User: How can a nanobody grip a surface where greasy prolines and leucines lie among charged lysines and aspartates, which are costly to bury without partners? The target is a nuclease-related domain-containing protein from Psychrobacillus psychrotolerans.

Target sequence: MDTLILTKKYIALLEIKNIRGKIAFQKNPDQLIREFDGEVTPFKCPEQQITRQTKKLQVLLKELKIDLPIKKLIVLAYSKTHVVLPPKYTTIVMGCDISIYMDDYNQLPDVLSTTKFNQLSRQLAAKSFEYIPPSIAQTYPVKLADVKTGLICPICKRKVSGQLKCPTCKVGKLLLQQQAVEDWFYLMKGSITNRECVYFLELKDKHAGNYLLNKLPLQPVNNHKLRHYVMSHDR

Starting nanobody: EVQLVESGGGVVQPGGSLRLSCVASRIDISDLPMAWYRQTPGNQRDWLATIYGSGTKKYADSVKGRFTVSRDNAKNTVYLQMNSLRPEDTALYYCRDLNNPYWGQGTLVTVSS

Expert: It has to cover the nonpolar patches while leaving charges paired or wet. All binding effects and structures described here come from computational prediction, not from experiments. Numbering runs sequentially along each chain, without an antibody scheme. Each trial mutates the binder's parent sequence, the best design so far.

User: The first trial pairs Y52M with P101T. Tyr52 in CDR2 rests on target Asp67, Pro69 and Val111, and Pro101 in CDR3 on target Tyr89. What happens?

Expert: Predicted binding is reduced. Met52 exchanges target Val111 for Leu68, while Thr101 leaves Tyr89 to hydrogen-bond with target Thr91. Either loss of packing could be responsible.

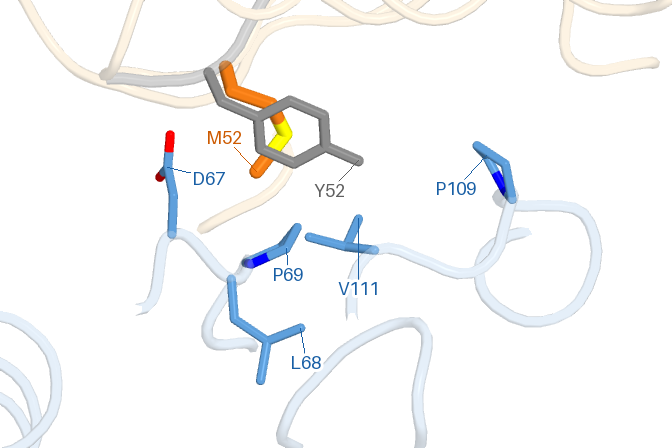
Y52M near target Asp67, Pro69 and Val111, with the old side chain gray, the new orange and target residues blue. Here and below, any dashes link polar atoms that lie close in one sampled model; the description keeps to bonds found in a majority of the models.

User: What about G53E with L98F? Gly53 in CDR2 grazes target Asp67. Leu98 in CDR3 touches target Pro69 and Leu108, and its backbone bonds to Tyr105.

Expert: Predicted binding is essentially unchanged, so the parent sequence stays. Glu53 remains peripheral, and Phe98 adds packing against target Tyr105. Losing the salt bridge from binder Arg96 to target Asp104 may offset that.

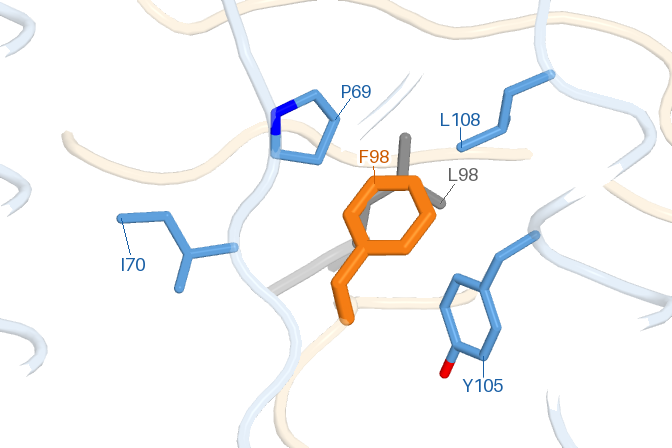
L98F among target Pro69, Ile70, Tyr105 and Leu108.

User: And Y52N with N99Y? Tyr52 covers the target's Pro69 patch, and Asn99 in CDR3 hydrogen-bonds to the backbone of target Ile70.

Expert: The predicted loss is large. The nanobody cannot be placed reliably, so contacts offer no explanation.

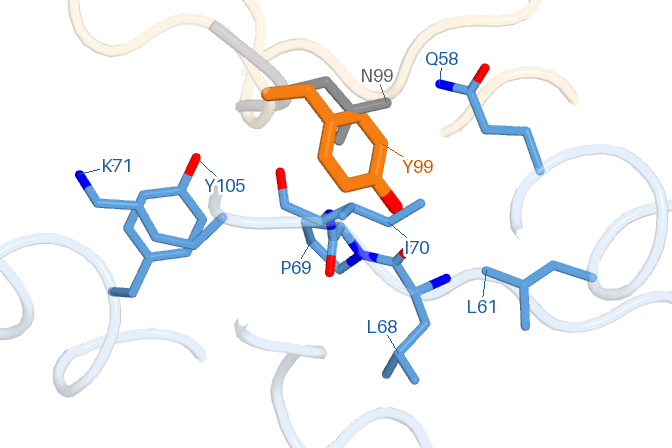
N99Y overlaid on the earlier design's pose, near target Gln58 and Ile70.

User: How do D31N and P101D fare? Asp31 in CDR1 brushes target Lys62, and Pro101 leans on target Tyr89.

Expert: They rank about level with the parent sequence and are not kept. Asn31 has no stable partner, while Asp101 forms a salt bridge with target Lys71. Binder framework Tyr37 loses its hydrogen bond to target Asp104, perhaps cancelling any benefit.

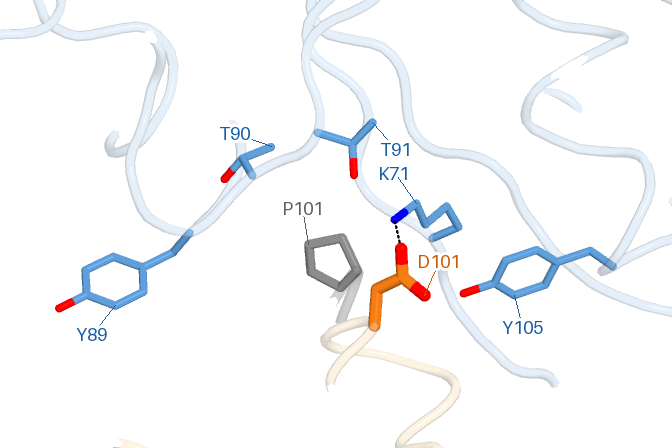
P101D beside target Lys71, Tyr89 and Thr91.

User: Suppose N99Y and P101D come together, replacing the residues that meet target Ile70 and Tyr89?

Expert: The predicted effect is negative. Tyr99 lies against target Thr54, Gln58 and Ile70, and Asp101 engages target Lys71 and Thr91. These contacts may not repay the lost hydrogen bond to Ile70 in this combination.

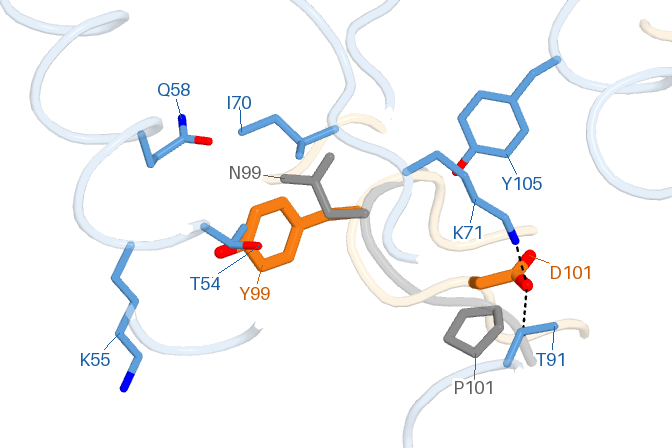
N99Y and P101D with target Gln58, Ile70, Lys71 and Thr91.

User: What of Y52F and P101Q, where the old residues cover the target's Pro69 patch and Tyr89?

Expert: Predicted binding is improved, and this becomes the parent sequence. Phe52 keeps the tyrosine's contacts and adds target Leu68. Gln101 hydrogen-bonds to target Lys71 and the backbone of Lys72. A less polar ring plausibly suits the greasy patch, and an amide the polar strand, but their contributions cannot be separated.

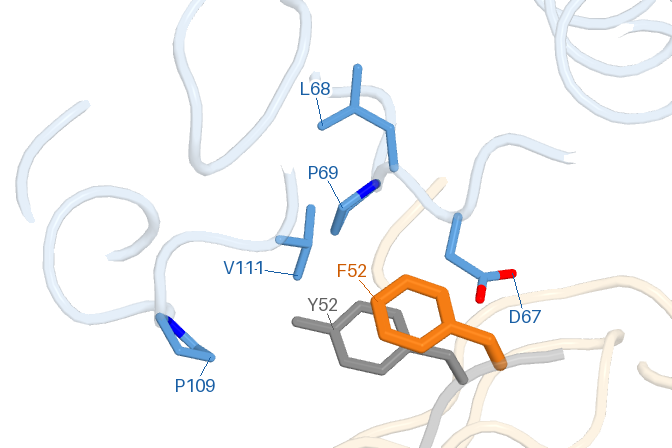
Y52F against target Asp67, Leu68, Pro69 and Val111.

User: Next come D31Y and F52H. Asp31 now forms a salt bridge with target Lys62, and Phe52 spans target Asp67, Leu68, Pro69 and Val111.

Expert: This variant ranks far lower. Tyr31 finds no lasting contact, and His52 lets go of target Leu68 and Val111. The smaller, more polar ring probably covers them poorly, though the missing salt bridge may contribute.

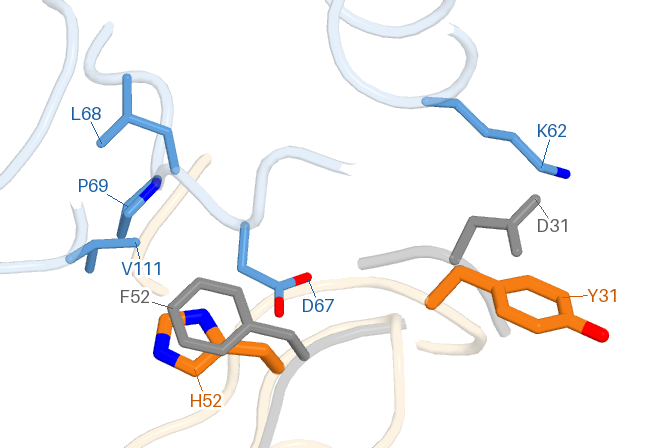
F52H and D31Y near target Lys62, Leu68, Pro69 and Val111.

User: What if D31Y accompanies R96L? Besides Asp31's link to target Lys62, this alters CDR3's Arg96, which pairs with target Asp104, touches Tyr105 and sits near the like-charged Lys71.

Expert: The predicted effect is neutral, and neither mutation is kept. Tyr31 is again unengaged. Leu96 still touches target Tyr105, and binder framework Arg45 takes over the salt bridge to Asp104, which may compensate.

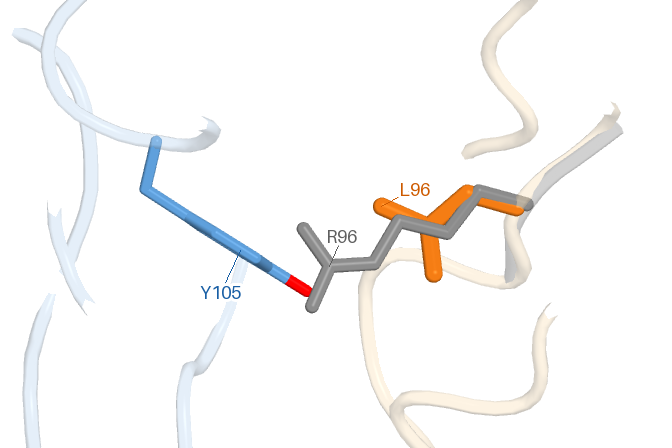
R96L beside target Tyr105, with the old binder overlaid on the new pose.

User: And R96Y with N100R? Arg96 pairs with target Asp104, while Asn100 in CDR3 only skims target Lys72 and Tyr89.

Expert: Predicted binding is sharply reduced. Tyr96 offers target Asp104 a hydrogen bond in place of the salt bridge, and Arg100 hardly engages. Losing that charge pair while adding positive charge near the target's lysines is a plausible cause.

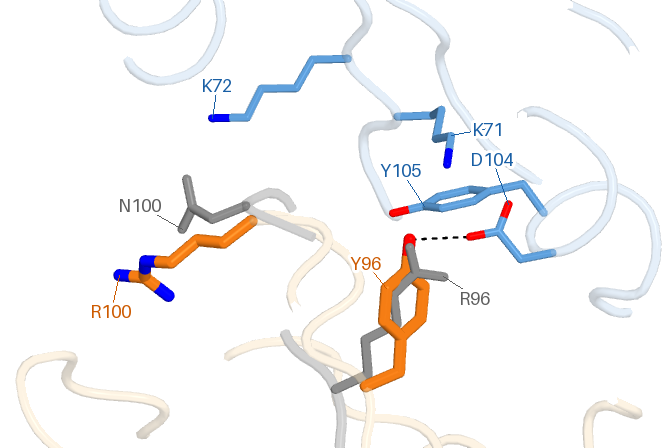
R96Y and N100R near target Lys71, Lys72, Asp104 and Tyr105.

User: How about N99Y with Q101D? Asn99 bonds to target Ile70, and Gln101 to target Lys71 and Lys72.

Expert: The predicted effect is strongly negative. No dependable arrangement emerges, so blaming the removal of both hydrogen-bonding amides is only a guess.

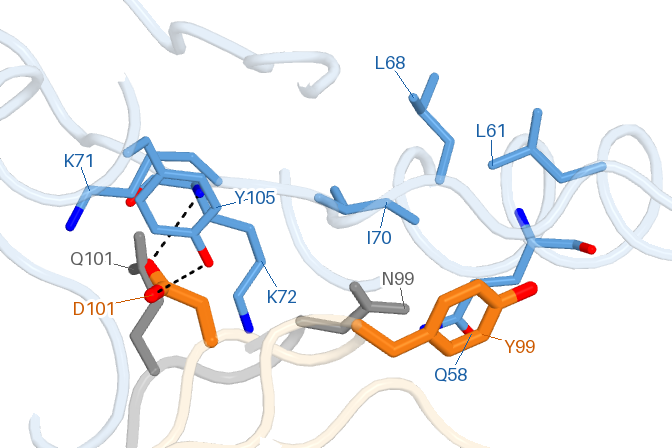
N99Y and Q101D with target Ile70, Lys71 and Lys72.

User: What do L98I and Y102S do? In CDR3, Leu98 nestles against target Pro69 and Leu108, and Tyr102 against target Tyr89.

Expert: They bring a predicted loss. Ile98 touches target Tyr105 and Leu108 but misses Pro69, and Ser102 makes no consistent contact. Isoleucine's earlier branching may fit less well, although neither mutation is tested alone.

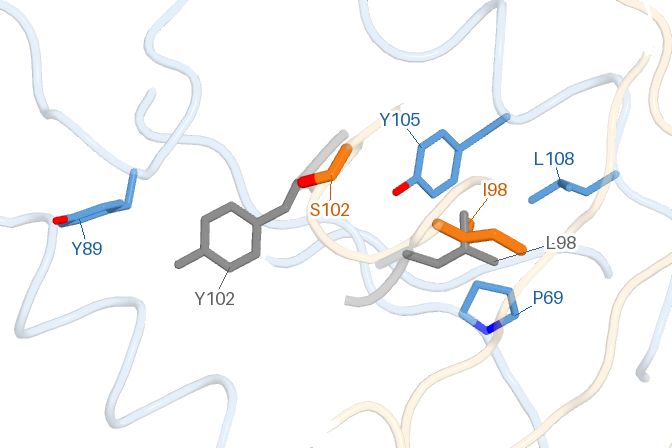
L98I and Y102S near target Pro69, Tyr89, Tyr105 and Leu108.

User: Consider F52Y with K58Y. Phe52 covers the target's Pro69 patch, and Lys58 in CDR2 lies along target Pro109 and Val111.

Expert: Predicted binding is about unchanged, and the parent sequence stands. Tyr52 gives up target Leu68, while Tyr58 keeps the lysine's partners. Both rings may be tolerated, or opposing effects may cancel.

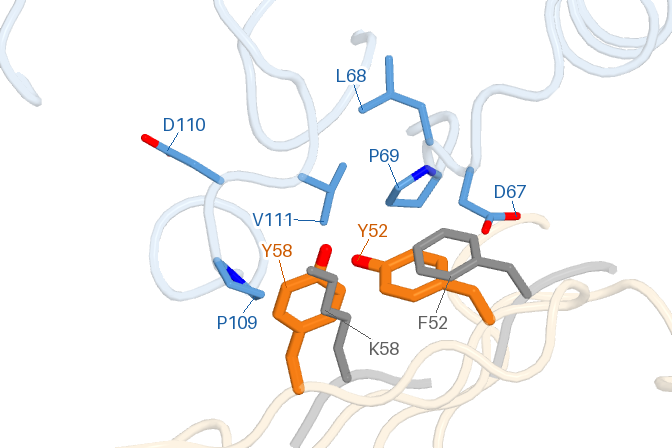
F52Y and K58Y beside target Leu68, Pro69, Pro109 and Val111.

User: What about D31L and F52L, replacing the partners of target Lys62 and the Pro69 patch?

Expert: The pair ranks much lower, and its placement is too uncertain to interpret. Hydrophobicity alone may be insufficient at binder position 52, but Asp31's charge disappears too.

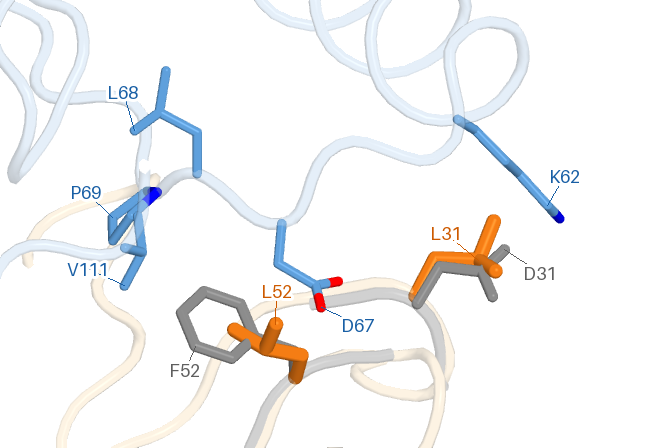
F52L and D31L overlaid on the earlier design's pose, near target Lys62 and Pro69.

User: And K58F with N99Y? Lys58 touches target Pro109 and Val111, and Asn99 bonds to the backbone of target Ile70.

Expert: There is a predicted gain, and both enter the parent sequence. Phe58 covers the same nonpolar pair, probably suiting it better than a charged side chain. Tyr99 meets target Gln58, Pro69 and Ile70, while binder Leu98 gains a backbone-to-backbone hydrogen bond with Ile70, perhaps replacing the asparagine's. Since N99Y also appears in losing pairs, its value may depend on context.

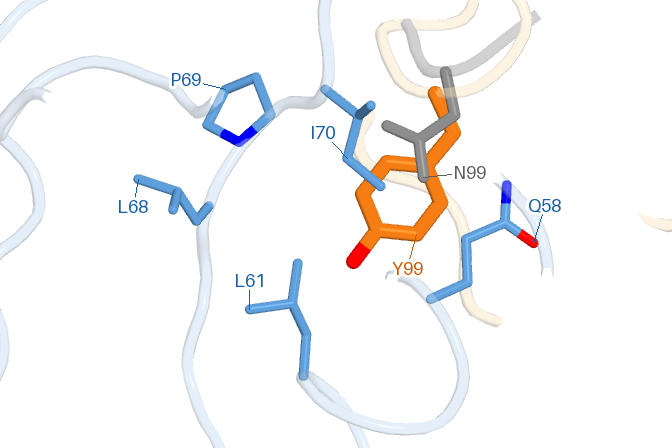
N99Y among target Gln58, Leu61, Pro69 and Ile70.

User: What follows from N100D and Y102I? Asn100 lightly brushes target Gln58, Lys72 and Tyr89, and Tyr102 rests on Tyr89.

Expert: The variant ranks higher, and both mutations are kept. Asp100 forms a salt bridge with target Lys71 and hydrogen bonds with Tyr105 and the Lys72 backbone, while Ile102 has no persistent contact. The new charge pairing likely outweighs repulsion from target Asp104, though Asp100's effect is not isolated.

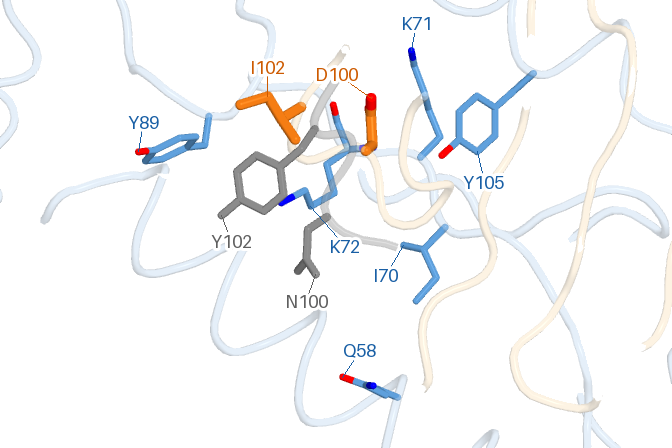
N100D and Y102I near target Lys71, Lys72, Tyr89 and Tyr105.

User: Which design is best overall?

Expert: The one carrying Y52F, K58F, N99Y, N100D, P101Q and Y102I. It ranks far higher than the start, with a confidently predicted interface.

Final nanobody: EVQLVESGGGVVQPGGSLRLSCVASRIDISDLPMAWYRQTPGNQRDWLATIFGSGTKFYADSVKGRFTVSRDNAKNTVYLQMNSLRPEDTALYYCRDLYDQIWGQGTLVTVSS

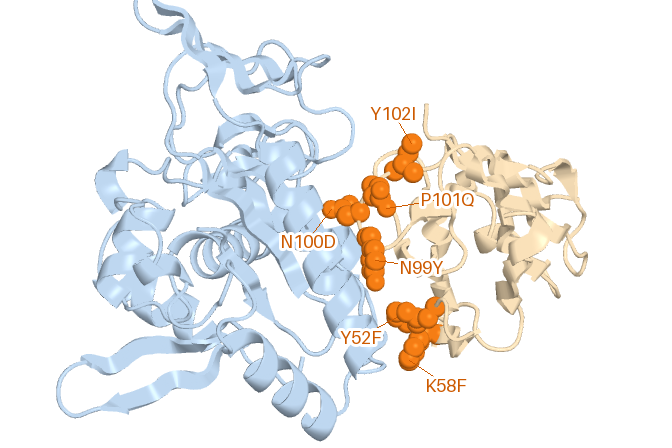
The final complex, with the target pale blue, the binder pale orange and side chains that differ from the start as orange spheres.

User: So what does this target want from a binder?

Expert: The predictions favor six-membered aromatic rings in CDR2: Phe52 over target Leu68, Pro69 and Val111, and Phe58 over Pro109 and Val111. Nearby, binder Ser54 and Thr56 hydrogen-bond to target Asp67, while framework Tyr37, Arg45 and Trp47 hold the target's stretch from Asp104 to Pro109.

In CDR3, they favor Leu98 against target Pro69, Tyr105 and Leu108, hydrogen bonds to the target's Ile70–Lys72 backbone, and complementary charges: binder Asp100 for target Lys71, and a binder arginine for target Asp104.

They disfavor combinations that put methionine, leucine, histidine or asparagine at binder position 52, or that pair Tyr96 with Arg100, Ile98 with Ser102, or Tyr99 with Asp101. Because every trial changes two residues, preferences at single positions remain inferences.